Reshaping a minibinder against a bacterial phosphodiesterase

A tyrosine stands out from a helix near the C-terminus of putative glycerophosphoryl diester phosphodiesterase 1, the bacterial protein that is our target. Leucines follow it in the chain, a glutamine and an aspartate come shortly before it, and a 69-residue minibinder is modelled across this mixed surface.

Target sequence: MRMTLRPWIACLLLAWSVVPQSNRASAEDKSPAKPSGPIILAHRGGAYEFEENTLEGFRACYERGIRGFETDVRMTKDGVLVILHDDSLDRTHNATGAVEQKTAAELKEVTTKKGQKLLFFDEFLGYFADKPGVYIELEMKTRTKTLYPDDRIDDYCRKLHSAAEARKAAGSTYVYSSFDERPLKAMHALDAKAPLSLIASKPCSADFIERAKAVGADRIACQLNGTSRAAVLEARKNGLLVNGWPGRSVQDYYLALGLGIEVHCTDIPTVIQAAKEKLPE

Starting binder: MLPFEDITKEELDKLVEKGEAFVVVSDYNSNGELNEIFKVIGSDTFYLLDASTDEVYDLTPYAKELKNL

Co-folded model of the target and the binder:
Amino acid sequence: MRMTLRPWIACLLLAWSVVPQSNRASAEDKSPAKPSGPIILAHRGGAYEFEENTLEGFRACYERGIRGFETDVRMTKDGVLVILHDDSLDRTHNATGAVEQKTAAELKEVTTKKGQKLLFFDEFLGYFADKPGVYIELEMKTRTKTLYPDDRIDDYCRKLHSAAEARKAAGSTYVYSSFDERPLKAMHALDAKAPLSLIASKPCSADFIERAKAVGADRIACQLNGTSRAAVLEARKNGLLVNGWPGRSVQDYYLALGLGIEVHCTDIPTVIQAAKEKLPE
Amino acid sequence: MLPFEDITKEELDKLVEKGEAFVVVSDYNSNGELNEIFKVIGSDTFYLLDASTDEVYDLTPYAKELKNL
Repeated sequence: MRMTLRPWIACLLLAWSVVPQSNRASAEDKSPAKPSGPIILAHRGGAYEFEENTLEGFRACYERGIRGFETDVRMTKDGVLVILHDDSLDRTHNATGAVEQKTAAELKEVTTKKGQKLLFFDEFLGYFADKPGVYIELEMKTRTKTLYPDDRIDDYCRKLHSAAEARKAAGSTYVYSSFDERPLKAMHALDAKAPLSLIASKPCSADFIERAKAVGADRIACQLNGTSRAAVLEARKNGLLVNGWPGRSVQDYYLALGLGIEVHCTDIPTVIQAAKEKLPE
Repeated sequence: MLPFEDITKEELDKLVEKGEAFVVVSDYNSNGELNEIFKVIGSDTFYLLDASTDEVYDLTPYAKELKNL
């Protein structure tokens, strides 16, 4: 029964010890501050390095240090989400036609041209569910109105949002992106805090910034060529982060650096990552 | 925001004319445009000439990444 005499001394010592040591130590850290370039976003899981939109490609990128990914989300006739870029299976898979006109059961045995499984969205989410701190852009591939009439958009967005948010790992960011304004508006109405990106095949401009704000986006994805740094700064002043594409060469990456953009979507993500992580010889 | 110290294309051209900067990368981007990276002699200063806008961007904040050019 004896510690009652020291509470005053302990409080005084704590008050003195709180003043600056940790702040000064952080400020005196001799590690050089490294400017960070854009988040490197593996376009379809690194489409020039691995077979596009496959679990093996996403895994290979992740194992090589990539933490940013882009993929394309479509919905089957019976409401199951799948990973596919094109309006049809013909180019990339051993089947033909639109996934929107098939059931999940009909797609179960479909493979890519190289024999990889057709990737269902649940399997994509399952891979990343235990990987904290990833940045993922989910492109809503709804532009073809005969495949996605207006009355299908809300159901698509509810299913996509519900699946993604249920499986999102701690510290990870899931962005919903599109060329199509309909699912962006629907997603914003569903979740006002959802990160959204408007995509267009044009440089950043005042008109593009206004369109993005009108749909509730907090990001734009623009063409690198023709985008000025002044336009990127204007987007940022308007609360918008900029993704710059295409990324198919190291020169595209250098332009992304010069523009000061936040995200670079690239088909050669591991080549770019290796260049950033060079060690002295 | 990164501490870019950009110059104009005219200023870059003068450095090149005086022999004070030279091309270290000259290659086409995926849009078929010839973009060039210049190094200033005797420094860690690098500039990108963007052929699509004729703007010159300071890449010096990334000099470590560019040191093998």

All structures and binding outcomes here are computed, and none has been measured.

At the start, binder I37 and L66 rest on that tyrosine, target Y254, while binder L48, L59 and Y57 cover target L255, L257 and L259, respectively. On the polar side, binder S30 hydrogen-bonds to target D252, and binder D6 forms a salt bridge with target R229. Each candidate is made from the incumbent, the best design so far, and compared with it. Swaps always refer to the binder.

Candidate 1. F22→K/K64→E changes a residue in the first strand and one in the second helix, neither in steady contact with the target. The pair is predicted to bind better and becomes the incumbent. K22 stays off the interface, and E64 only grazes target K34. The pose shifts, and binder S52 and T53 lose their contacts with target G226. An acid may suit that nearby lysine, but the contacts explain little, and neither swap can be credited alone.

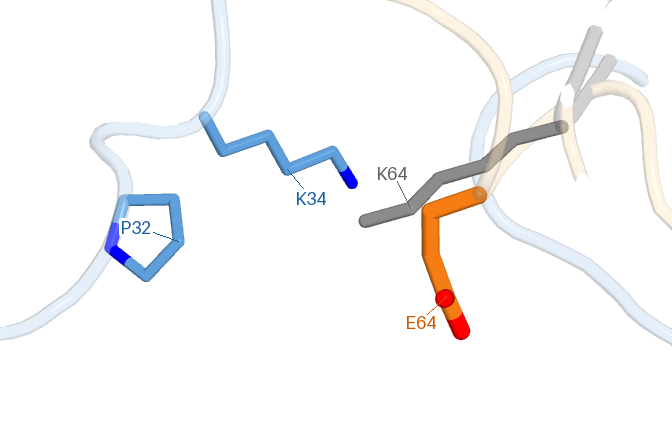
K64→E near target P32 and K34, with the old side chain in gray, the new one in orange and target residues in blue. These views use one predicted model apiece and draw its polar contacts as dashes; the text goes by what most predictions agree on, which may be fewer bonds.

Candidate 2. N29→K/N35→Y replaces two strand asparagines, of which N29 lies against target Q251 and N35 just brushes it. Predicted binding is far weaker, so the incumbent stays. There is no reliable pose to inspect, though larger side chains could plausibly crowd the approach to the target helix.

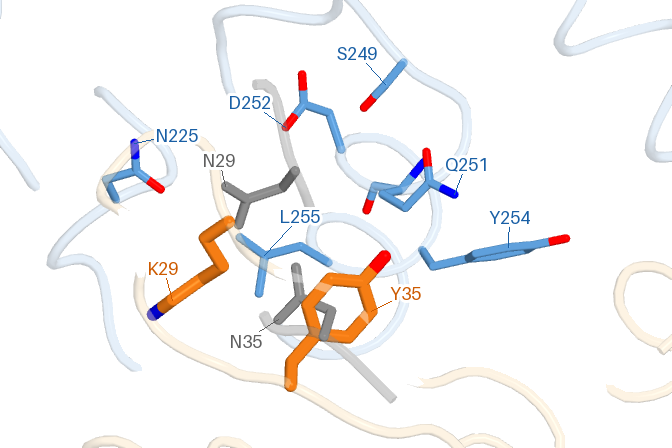
N29→K/N35→Y beside target S249, Q251, D252, Y254 and L255.

Candidate 3. P61→E puts an acid in place of a loop proline that rests on target P35. The candidate ranks lower and is dropped. E61 hardly reaches P35, and binder Y62 loses target G37, although binder E65 and N68 pick up target L279 and P280. The proline probably provides both a nonpolar contact and a rigid backbone that positions its neighbour.

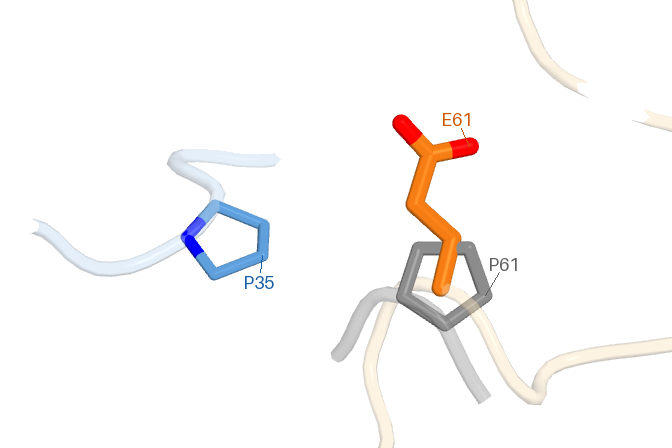
P61→E next to target P35.

Candidate 4. Y47→I/L69→Y alters a third-strand tyrosine with no lasting target contact and the terminal leucine, which skims target Y254. This is a far poorer predicted binder, and neither swap is kept. No dependable pose emerges, so lost support within the binder's fold and excess bulk near Y254 both remain guesses.

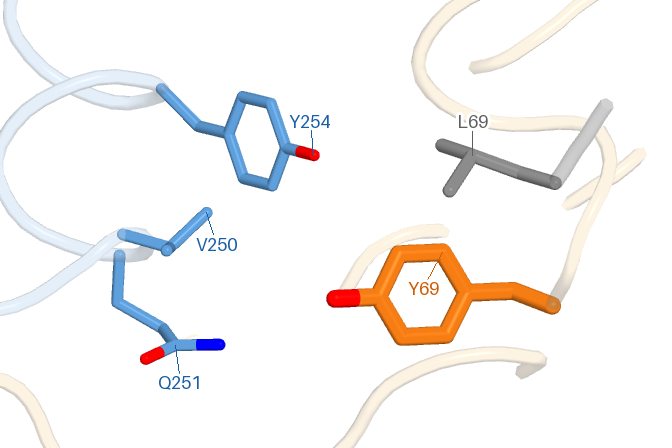
L69→Y with target V250, Q251 and Y254.

Candidate 5. P3→I changes a proline in the binder's N-terminal loop that lies on target R6 and P7. Predicted binding is essentially unchanged, and the incumbent keeps its place. The pose moves and I3 finds no steady partner, which suggests that the proline's contacts contribute little.

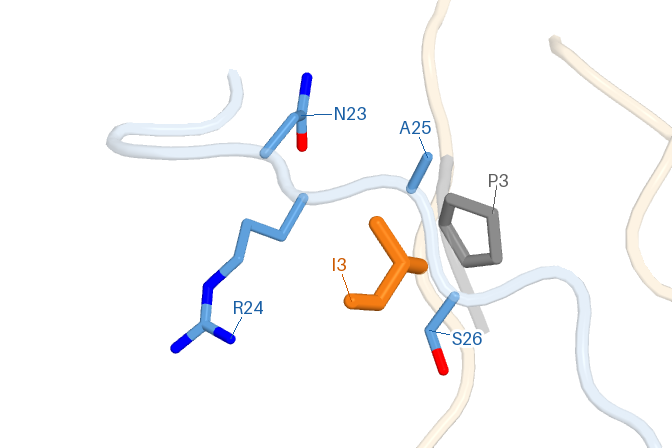
P3→I near target N23, R24, A25 and S26, with the old binder laid onto the new pose.

Candidate 6. L59→F/Y62→D changes two loop residues that sit against target L257, with Y62 also covering target P35 and G37. The result ranks far lower and is discarded. Its placement is too uncertain to yield contacts. Trading an aromatic ring for a charge beside nonpolar residues is likely to be costly, but the larger phenylalanine may also fit badly.

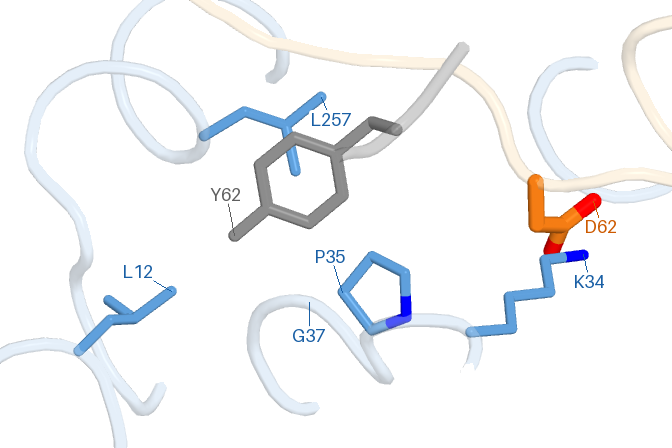
Y62→D, laid onto the earlier design's pose, with target K34, P35, G37 and L257.

Candidate 7. E5→Q removes the charge from a loop residue that has no regular partner on the target. It ranks about level with the incumbent and is not adopted. The pose shifts, but Q5 is just as unengaged, so charge here seems to matter little.

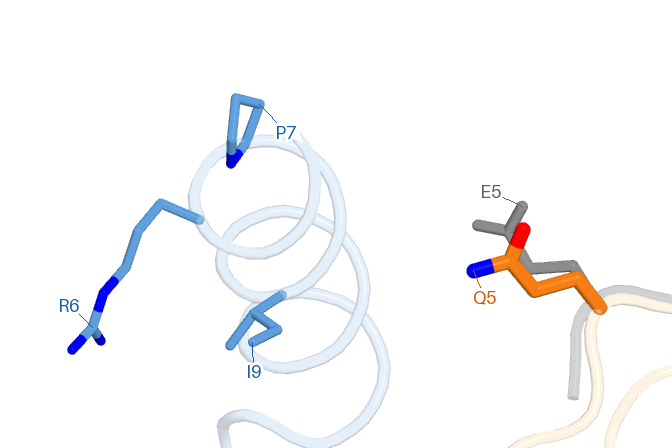
E5→Q with target R6, P7 and I9.

Candidate 8. E20→D shortens a loop acid that lies outside the interface. Predicted binding holds steady, and the incumbent remains. D20 makes no persistent contact either, and with the charge conserved the target presumably sees much the same surface.

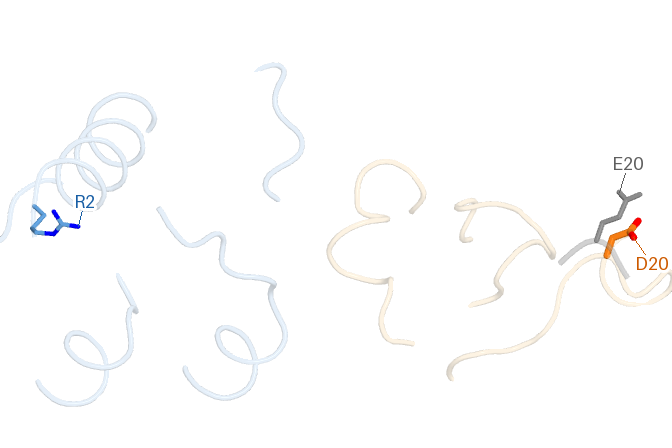
E20→D shown with target R2.

Candidate 9. S30→W/K67→L replaces a loop serine that contacts target R248 and hydrogen-bonds to target D252 through both backbone and side chain, along with a helix lysine that has no steady target contact. The candidate is predicted to bind far worse and is set aside. No credible pose is found. I suspect the tryptophan, which removes a hydroxyl and forces a large ring into a polar spot, though the swaps are not tested apart.

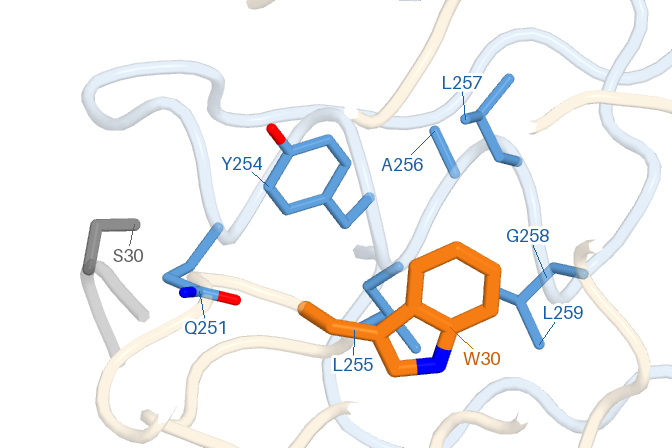
S30→W, laid onto the earlier design's pose, with target Q251 and Y254 through L259.

Candidate 10. N29→Q/N35→Y returns to the asparagines at target Q251, where N29 makes firm contact and N35 a glancing one. Predicted binding falls sharply, and the incumbent stands. Again there is no trustworthy pose. Glutamine is neutral, so the lysine's charge in candidate 2 cannot explain both results. The shared tyrosine is the natural suspect, but both candidates also lengthen residue 29.

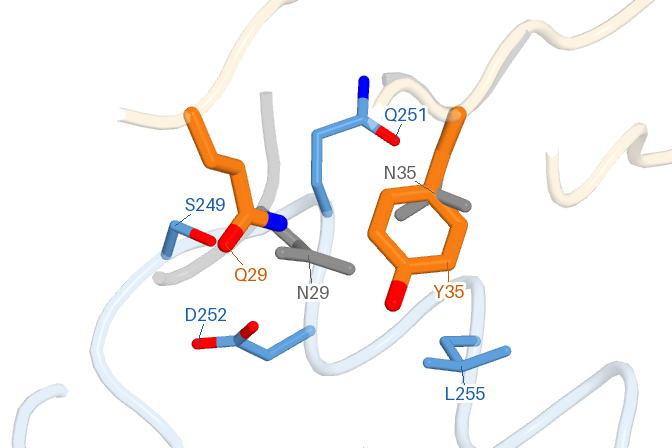
N29→Q/N35→Y, laid onto the earlier design's pose, with target S249, Q251, D252 and L255.

Candidate 11. L2→S/N29→D changes a loop leucine lying on target P35 and the asparagine against target Q251. The ranking scarcely moves, and neither swap is carried forward. S2 lets go of the target, while D29 keeps the Q251 contact but sits close to the like charge of target D252. Unless the two effects cancel, position 29 appears to tolerate a charge when its size is preserved.

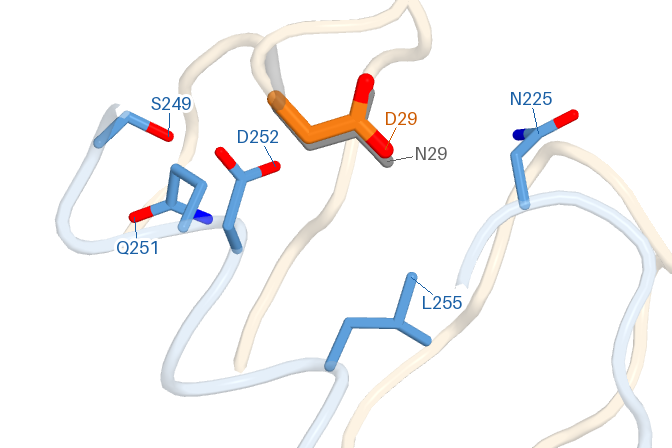
N29→D among target N225, S249, Q251, D252 and L255.

Candidate 12. N29→G/E65→L removes the side chain against target Q251 and replaces a second-helix glutamate that leans on target Y253 and hydrogen-bonds to it. Predicted binding is weaker, so the incumbent is retained. In a shifted pose, G29 only skims target S249, Q251 and D252, and L65 makes faint contact with target S36, G37, Y253, L257 and L279. Definite contacts have given way to loose ones at both positions, and either could account for the loss.

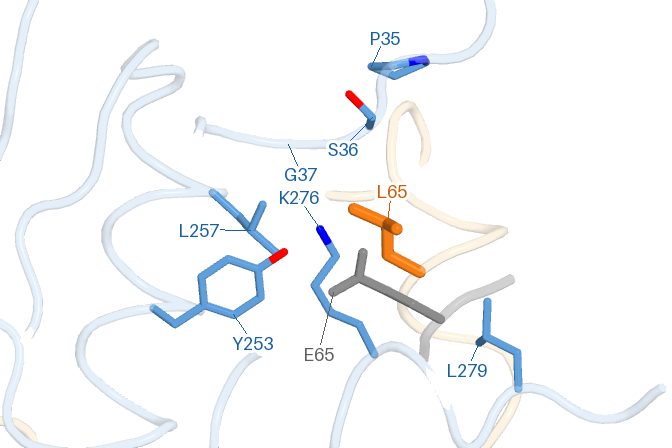
E65→L with target S36, G37, Y253, L257 and L279.

Candidate 13. N31→Q lengthens a loop amide that touches target N225. It is predicted to bind about as well as the incumbent and is not kept. Q31 reaches target P246 as well as N225, and binder E33 also settles against N225. These added contacts may be too peripheral to repay ordering a longer side chain.

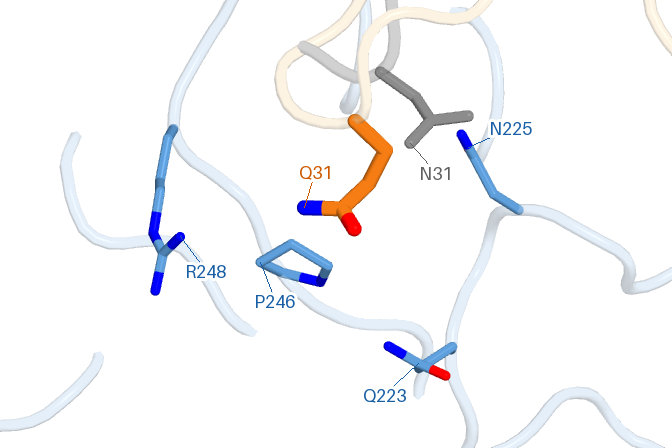
N31→Q with target Q223, N225, P246 and R248.

Candidate 14. F4→Y/L48→V adds a hydroxyl to a loop ring lying on target R229 and shortens a third-strand leucine seated on target Y254 and L255. The outcome is a poorer predicted binder, which is dropped. Y4 still meets R229, but V48 only grazes target Y254 and G258. As the pose shifts, binder N29 leaves target Q251, binder E33 hydrogen-bonds to target N225, and binder S52 and T53 regain target G226. Valine's shorter reach into the hydrophobic centre is the likelier cause, although it is not isolated.

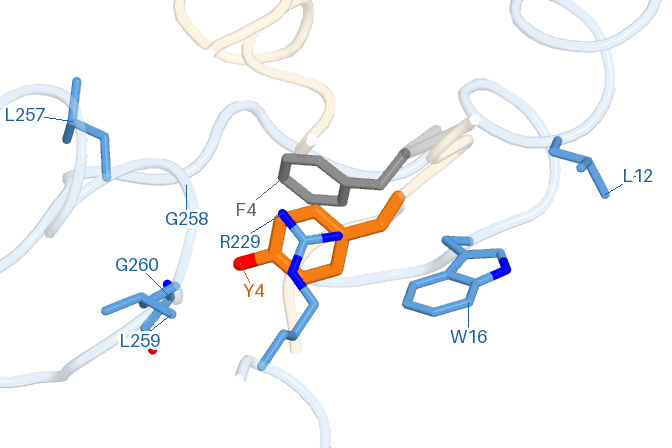
F4→Y with target R229 and L257 through G260.

Candidate 15. N35→I/E65→M puts nonpolar side chains in place of the asparagine that brushes target Q251 and the glutamate bonded to target Y253. Predicted binding is far stronger, and this becomes the incumbent. I35 nestles against target Q251 and L255, and M65 lies across target S36, L257 and L279. The pose adjusts so that binder N29 contacts and hydrogen-bonds to target D252, and the backbone of binder S30 bonds to target S249. Isoleucine suits a strand and may fill a space too small for tyrosine, while flexible methionine may fit where branched leucine sat loosely. The gain belongs to the pair, and the earlier candidates at these positions also changed N29.

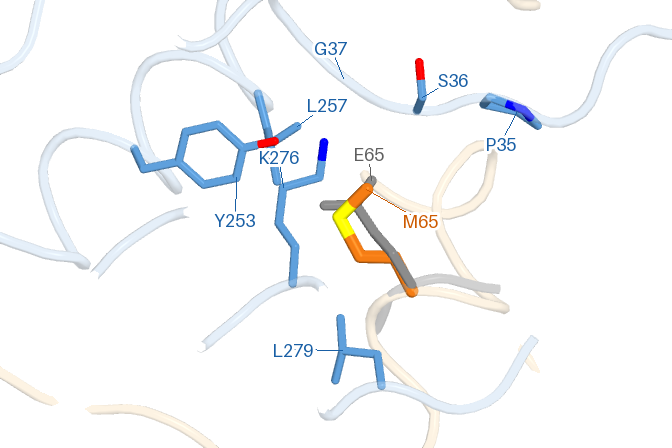
E65→M with target S36, Y253, L257, K276 and L279.

Candidate 16. V25→S exchanges a first-strand valine resting on target Y254 for a small polar residue. The candidate ranks higher and takes over as incumbent. S25 hydrogen-bonds to target Q251, as the backbone of binder I35 now does too, and binder M1 gains contact with target R236. Satisfying the glutamine's amide within the interface is probably worth more than the valine's contact with Y254, which other binder residues still cover.

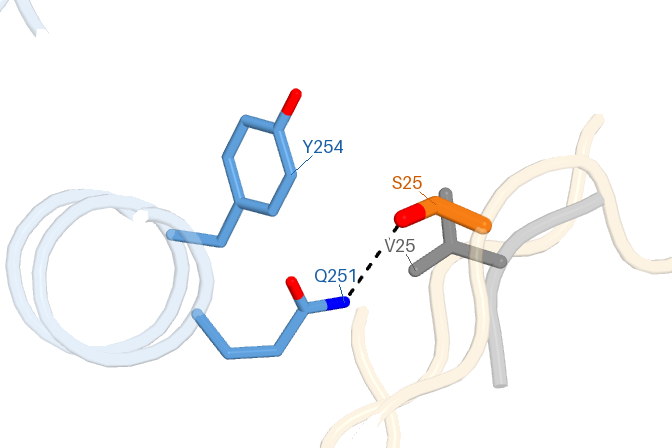
V25→S beside target Q251 and Y254.

Candidate 17. S26→V/P61→E changes a first-strand serine at the fringe of target Q251 and the loop proline, now only lightly touching target P35. It is predicted to bind worse, leaving the incumbent in place. Both new residues make the same marginal contacts as the old, so contacts do not explain the loss. Since P61→E also ranks lower alone, reduced loop rigidity is a reasonable inference.

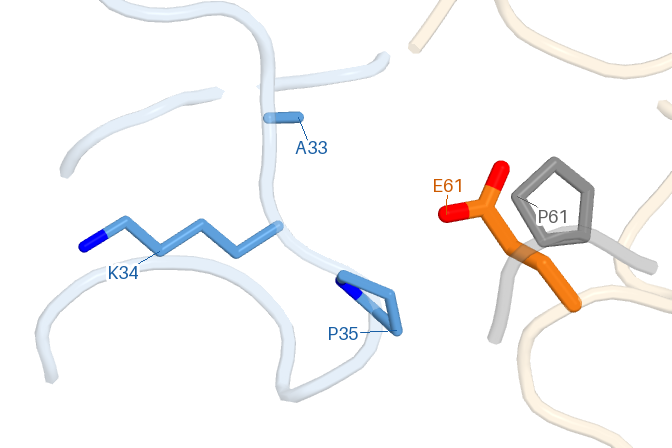
P61→E with target A33, K34 and P35.

The best design overall is candidate 16, which carries F22→K/V25→S/N35→I/K64→E/E65→M. It is predicted to bind far better than the starting binder, and its interface is modelled with confidence.

Final binder: MLPFEDITKEELDKLVEKGEAKVVSSDYNSNGELIEIFKVIGSDTFYLLDASTDEVYDLTPYAEMLKNL

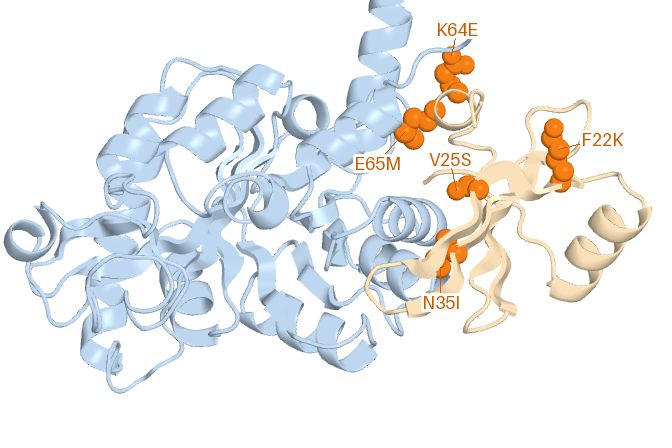
The whole final complex, with the target in pale blue, the binder in pale orange and side chains that differ from the start as orange spheres.

The predictions favor a binder that covers the target's Y254, L255 and L257 with well-fitted hydrophobic side chains: isoleucines at binder positions 35 and 37, leucines at 48, 59, 66 and 69, and tyrosine at 62. Methionine at 65, favored together with I35, extends that cover and meets target S36, L257 and K276 in the final model. Binder F4, D6 and Y57 surround target R229 with two rings and a salt bridge, though D6 and Y57 are never varied.

At target Q251 and D252, the predictions favor small hydrogen-bonding partners, namely serine at binder positions 25 and 30 and an asparagine-sized residue at 29. They prefer proline to glutamate at 61. With less certainty, because the evidence comes from paired swaps, they argue against large rings at 30, 35, 59 and 69, an acid at 62, a shorter side chain at 48, and glycine or a long side chain at 29.